The binder covered a broad surface of a Pasteurellaceae lysozyme, running from an acidic patch and a hydrophobic hairpin across to several helices with exposed nonpolar side chains. It was a minibinder of 89 residues in four helices.

Target: MKISEKGINHIIRDEGERLMAYQDIVGIWTIGVGHTGFVDGKPVARGMTITKEKSREILKVDLARFEKAVNANVKVPLTQNQFDALVSLAFNIGEGAFSRSTLVRKLNAGDYQGASQQFLVWKNAGGKVSQGLLNRRKREKALFDE

Starting binder: MAAEFTEDEKEALLYSALSHAIRHRDPESFFRELRSSVRELARVFGVSLRELRDILRRAFQSLIRDRGGRYVSRRNRRRMYRAIDEAAR

Predicted complex (target, then binder):
Amino acid sequence: MKISEKGINHIIRDEGERLMAYQDIVGIWTIGVGHTGFVDGKPVARGMTITKEKSREILKVDLARFEKAVNANVKVPLTQNQFDALVSLAFNIGEGAFSRSTLVRKLNAGDYQGASQQFLVWKNAGGKVSQGLLNRRKREKALFDE
Amino acid sequence: MAAEFTEDEKEALLYSALSHAIRHRDPESFFRELRSSVRELARVFGVSLRELRDILRRAFQSLIRDRGGRYVSRRNRRRMYRAIDEAAR
Repeated sequence: MKISEKGINHIIRDEGERLMAYQDIVGIWTIGVGHTGFVDGKPVARGMTITKEKSREILKVDLARFEKAVNANVKVPLTQNQFDALVSLAFNIGEGAFSRSTLVRKLNAGDYQGASQQFLVWKNAGGKVSQGLLNRRKREKALFDE
Repeated sequence: MAAEFTEDEKEALLYSALSHAIRHRDPESFFRELRSSVRELARVFGVSLRELRDILRRAFQSLIRDRGGRYVSRRNRRRMYRAIDEAAR
């Protein structure tokens, strides 16, 4: 399966999009939707700008390995909304942690409701450090449950 | 009972929180919230502050690797590790 335009819009909303290169708090040059490294062979650096269309193109390329991770590790049928939510989660937590997650284990056991609840396991993590992440997990769960 | 988190899931949560904070927060706001939240996170994970510090350090190392770690200065790496260690003391 591949992520839908709806799923891409969910990821952009949750990750944010910057059309002018900026440095994160540890000094890594970043552009688009969390993209680092290169754009068309040029390193992301001060003064680089991209169009919204280019940002979306870059994101689609960056998402390919997370699509592969979902397709390779989930052995049960998924709706498009479920697939999109899982790609969003894998993009956020990393493909390795996704593939070894309790969520994927429950899915492969046929426990879709238990997997849906795994988006919310962080609800009691406490503090402002986790509040934005909890809000994202709630949106991903809602997409998964549509 | 405490929430069931695998070791990978604890690290992934902290990776995601660090990634969000790094991209969407100013440094002072991030470090302030980290300091105020680390004890709550340790309680939820059922780990000591020292264990949580180690998970945070691994999550940060993985995040830097994934985002282009060769371009992060030794000074900025030390600053983050120091902030993590101070938050978990």

Structures and binding effects alike came from prediction, so they are plausible estimates and none was measured. Each design was made from the baseline, the best design so far, and its mutations were carried forward only if it bettered that baseline. All mutations were in the binder.

## Design 1: I64W, R67E, Y71L

The predicted effect of I64W, R67E and Y71L was strongly negative, and no reliable binding pose emerged. In helix 3, I64 had rested on target V26, while R67 had formed a salt bridge with target D24 and hydrogen bonds to T30 and T36. Loop residue Y71 had no stable contact. Charge reversal beside D24 was a plausible cause, though not isolated here.

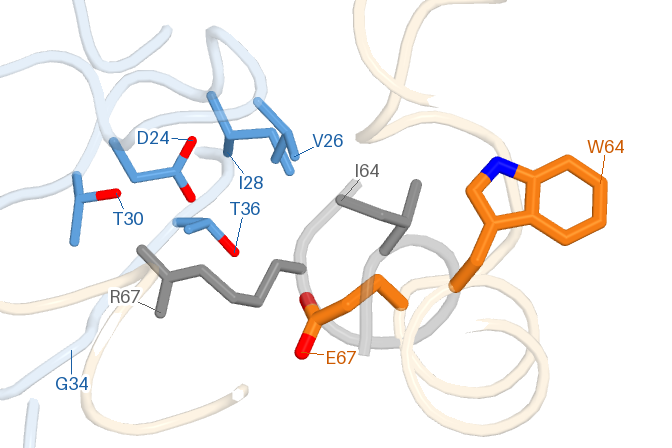
R67E and I64W near target D24, V26, T30 and T36, with old side chains gray, new ones orange and target residues blue. The close-ups each come from a single predicted structure, whose polar contacts are dashed; the text follows the consensus of the predictions, so the two can differ.

## Design 2: E9F, D26S, L41Y

E9F, D26S and L41Y were expected to hurt badly; the model could not place the binder with confidence. E9, in helix 1, had hydrogen-bonded to the side chain and backbone of target T102, which phenylalanine cannot do. In helix 2, D26 had grazed target I25 and L41 had leaned on A125.

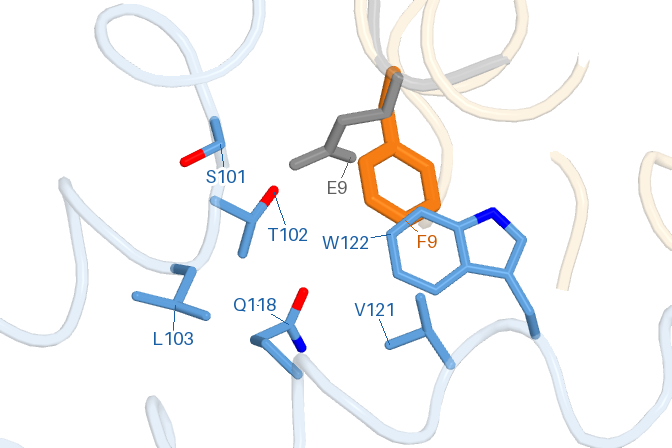
E9F, laid onto the earlier pose, near target S101, T102 and W122.

## Design 3: F5Y

F5Y left the modelled interface about as good as before. This loop residue still lay against target V121 and gained a hydrogen bond to its backbone. Binder E9 lost its bond to the target T102 backbone, perhaps cancelling the gain.

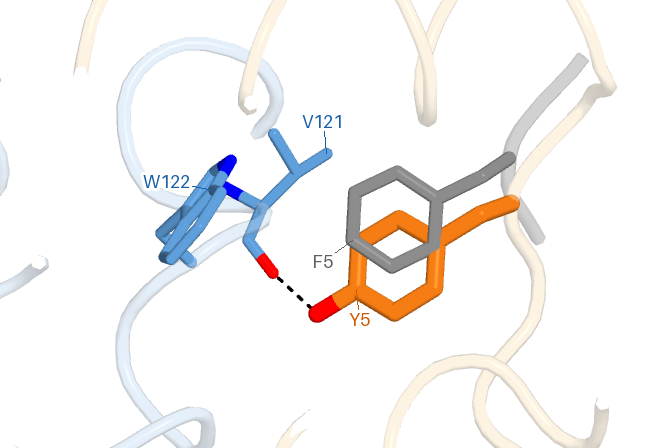
F5Y beside target V121 and W122.

## Design 4: A12R, R23G, E33F

With A12R, R23G and E33F, the modelled interface deteriorated sharply, leaving no dependable pose. In helix 1, A12 had sat against target I93, where arginine may not fit, and glycine removed R23's salt bridge to target E15. E33 had only brushed target V129. The mutations' shares could not be separated.

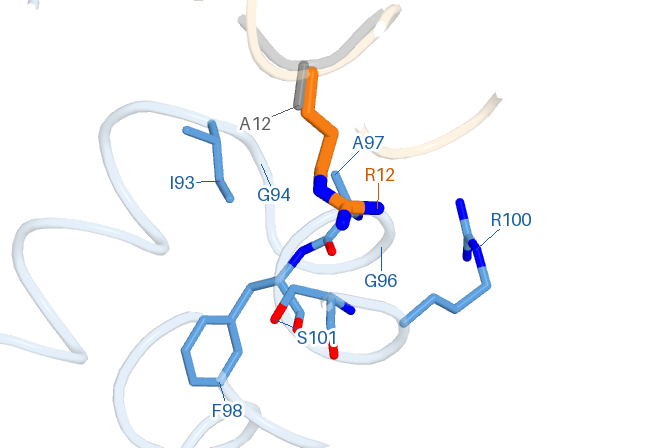
A12R, laid onto the earlier pose, near target I93, A97 and S101.

## Design 5: E40K

The predicted effect of E40K was neutral. This helix 2 position went from skimming target A125 and G126 to skimming G127. With no charged partner in either case, its charge seemed to matter little.

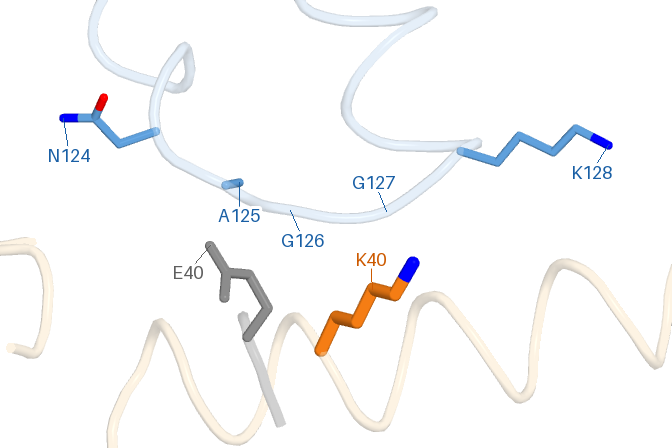
E40K near target A125, G126 and G127.

## Design 6: R79P

R79P was expected neither to help nor to hurt. Proline in helix 4 gave up the arginine's hydrogen bond to the target I25 backbone, and binder F30 also came off I25. Those contacts appeared dispensable.

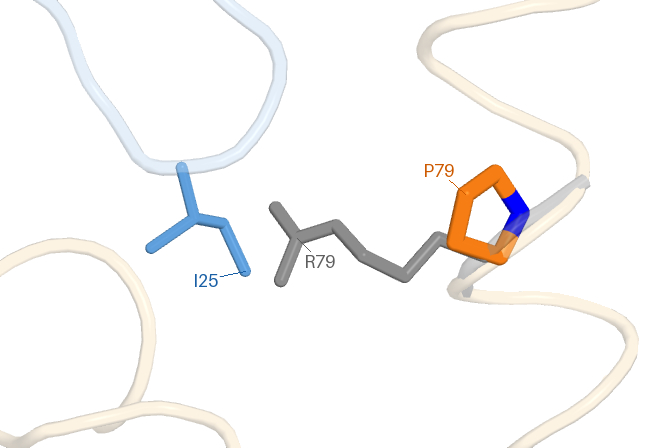
R79P near target I25.

## Design 7: R67E

R67E alone had a severely negative predicted effect, with no trustworthy pose. It replaced the partner of target D24, T30 and T36 with a shorter acid that would probably repel D24. This mutation was therefore sufficient to account for design 1.

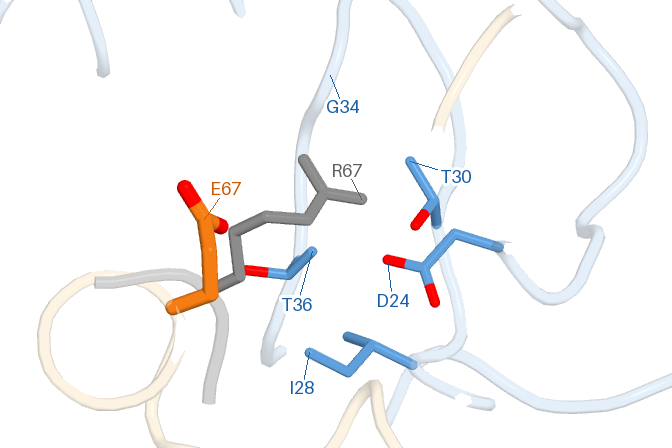
R67E, laid onto the earlier pose, near target D24, T30 and T36.

## Design 8: S19R

The modelled interface improved with S19R, which entered the baseline. The serine in helix 1 had made no lasting contact, whereas arginine reached target E15 and formed a salt bridge. A second positive charge at this acid, alongside binder R23, likely explained the gain.

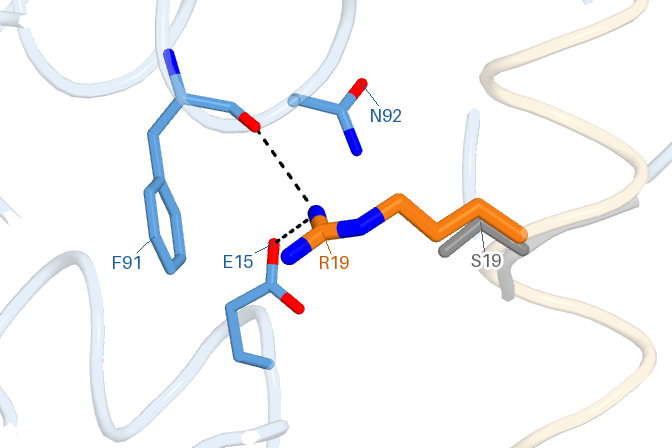
S19R near target E15, F91 and N92.

## Design 9: A3E, E9D, P27E

Together, A3E, E9D and P27E were expected to help, and all were carried forward. Near the N-terminus, A3 had scarcely reached target V121; E3 lay against it, paired with target K106 and hydrogen-bonded to Q118. D9 kept the bonds to target T102 but left W122, and position 27 in helix 2 lost contact with target I25. The new polar contacts were a plausible, though unisolated, source of the gain.

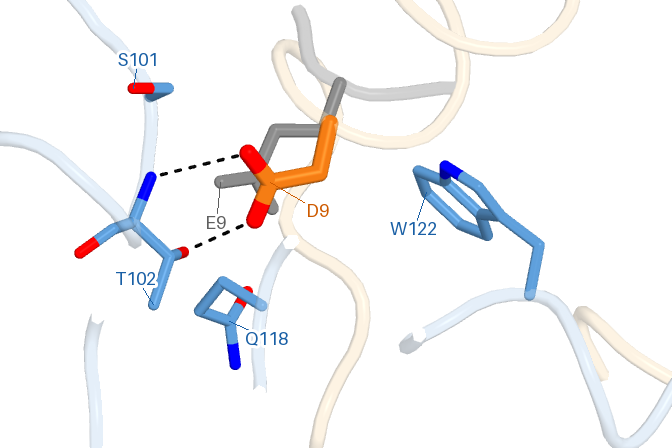
E9D near target S101, T102, Q118 and W122.

## Design 10: F5L, R19E, F30H

F5L, R19E and F30H made the modelled interface deteriorate greatly. E19 hydrogen-bonded to target N92, but put a negative charge beside target E15 where a salt bridge had been. L5 held target V121 but lost W122, and H30 in helix 2 left target I25. Repulsion was the clearest suspect, though lost packing may have contributed.

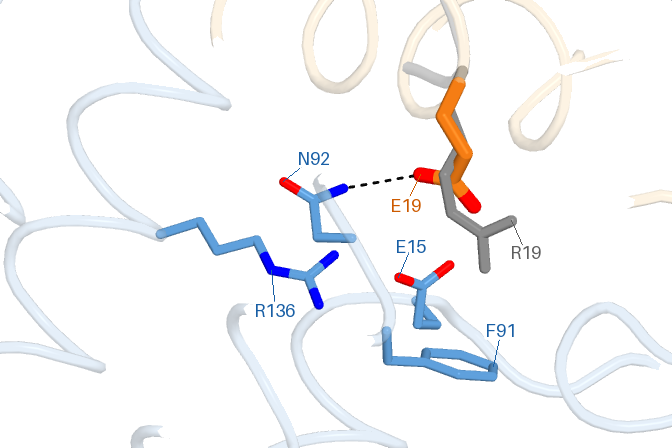
R19E near target E15, N92 and R136.

## Design 11: A12M, R19K, F60V

For A12M, R19K and F60V, the predicted effect was strongly negative, and the binder found no convincing placement. Methionine may have crowded target I93, while valine in helix 3 may have fallen short of target V26, which F60 had covered. Lysine retained the charge that had paired with target E15.

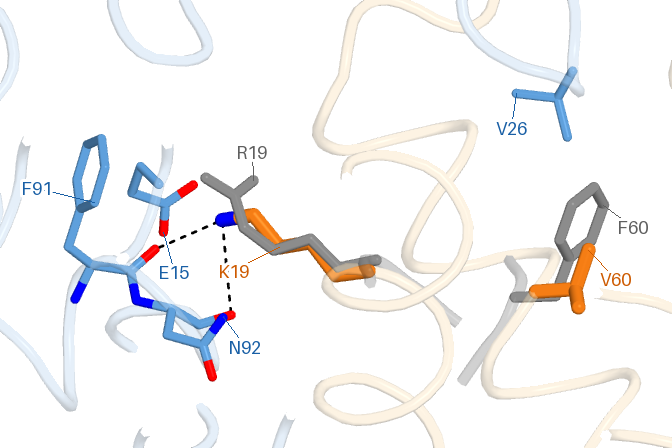
R19K and F60V with target E15, V26 and N92.

## Design 12: F5M, S16H, R67E

F5M, S16H and R67E were expected to hurt considerably. M5 preserved the packing on target V121 and W122. In helix 1, H16 kept the serine's hydrogen bonds to target N92 and R137, though it left L133. E67 lost the links to target D24, T30 and T36 and, given design 7, was the likeliest cause.

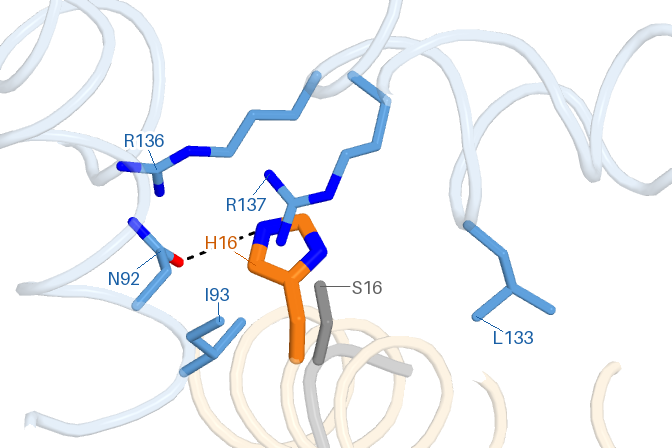
S16H near target N92, L133 and R137.

## Design 13: E4D

E4D made no appreciable difference to predicted binding. Neither acid held a persistent target contact from this loop position, and the charge was unchanged.

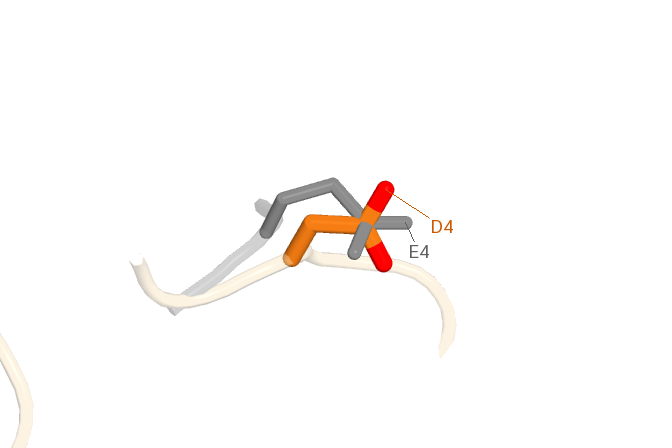
E4D, with no target residue close enough to be drawn.

## Design 14: R19K, L41Y, Y71K

The modelled interface held level with R19K, L41Y and Y71K. K19 traded the salt bridge to target E15 for hydrogen bonds to the backbone of target F91 and N92. Positions 41 and 71 were marginal contacts before and after. This tolerance suggested that R19K had not driven the loss in design 11, nor L41Y that in design 2.

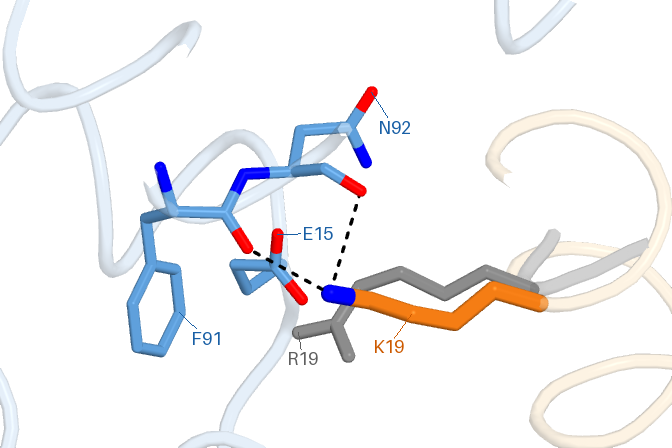
R19K near target E15, F91 and N92.

## Design 15: A17M, E27V, S36R

A17M, E27V and S36R had a positive predicted effect and joined the baseline. In helix 1, A17 had hardly reached target L133, but methionine nestled among target W122, G126, V129 and L133. V27 restored nonpolar contact with target I25, while position 36 in helix 2 stayed clear of the target. Added hydrophobic packing probably helped, though no mutation was tested alone.

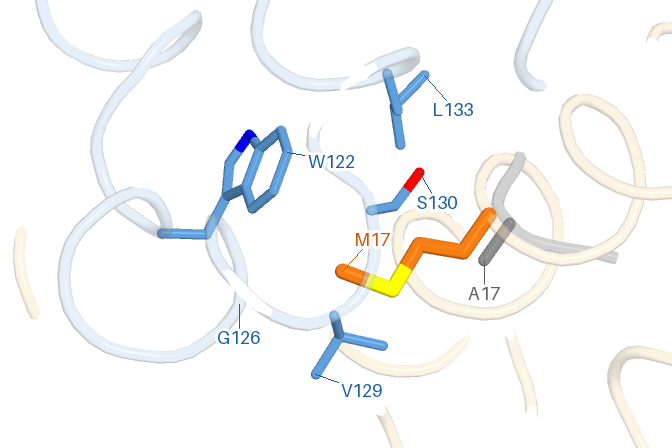
A17M among target W122, G126, V129 and L133.

## Design 16: L13V

Predicted binding was essentially unchanged by L13V. The smaller side chain in helix 1 still met target W122, which apparently sufficed. Binder H24 lost its contacts with target D14 and E15 at no evident cost.

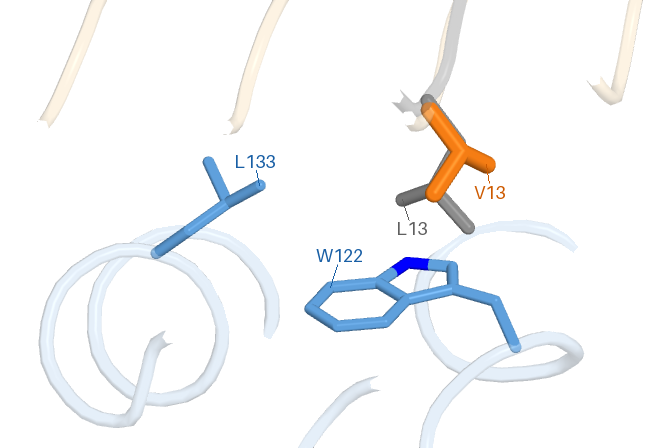
L13V beside target W122 and L133.

## Design 17: V72A

V72A was expected to help and was kept. Like valine, alanine in this loop touched target V26 and I28. Around it, binder S73 gained a backbone-to-backbone hydrogen bond with V26, I64 regained contact with V26, and N76 moved its hydrogen bond from the V26 backbone to that of I25. The smaller residue may have let the loop settle closer.

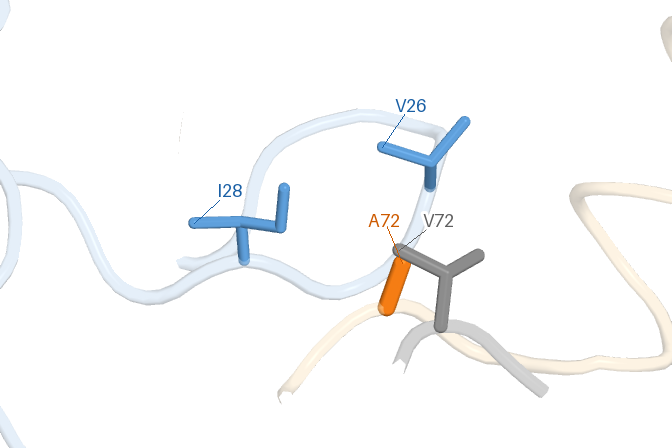
V72A against target V26 and I28.

## Design 18: R67W

The modelled interface deteriorated with R67W. Tryptophan kept the backbone hydrogen bond to target T36 and reached target F91, but lost the salt bridge to D24 and the bond to T30. Aromatic contact seemed a poor substitute for those polar interactions, although the penalty was milder than for glutamate.

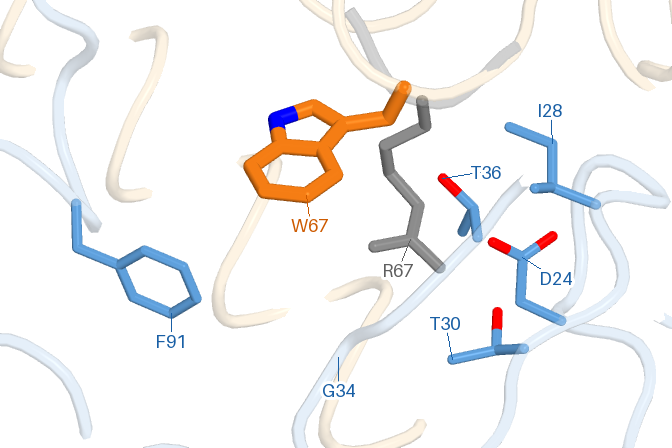
R67W near target D24, T30, T36 and F91.

## The resulting binder

Design 17 was the best overall, with a confidently modelled interface and far better predicted binding than the start. It carried A3E, E9D, A17M, S19R, P27V, S36R and V72A.

Final binder: MAEEFTEDDKEALLYSMLRHAIRHRDVESFFRELRRSVRELARVFGVSLRELRDILRRAFQSLIRDRGGRYASRRNRRRMYRAIDEAAR

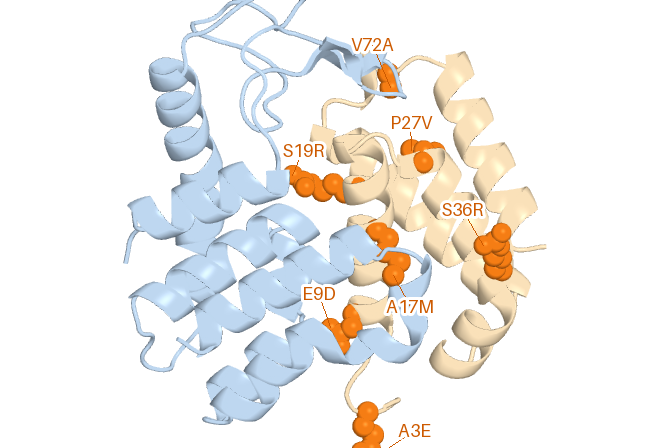
The final complex, with the target pale blue, the binder pale orange and side chains that differ from the start as orange spheres.

## What the target wanted

The predictions favored positive charge facing the target's acids. Binder R67, against target D24, T30 and T36, was the best-supported requirement. R19 and R23 both paired with target E15, and lysine at 19 was tolerated in one combination. Binder acids served elsewhere: D8 against target R100, D9 against T102, and an N-terminal glutamate against K106 (E4 rather than E3 in the final model).

The models also favored nonpolar cover for two patches. Binder F5, L13 and M17 lined the target surface formed by V121, W122, V129 and L133, with tyrosine tolerated at 5 and valine at 13. Binder V27, F60, I64 and a small residue at 72 surrounded target I25, V26 and I28.

The clearest things to avoid were glutamate or tryptophan at binder position 67. An acid at 19, bulk at 12, an aromatic at 9, glycine at 23 and a smaller residue at 60 were also suspect, but each appeared only alongside other mutations.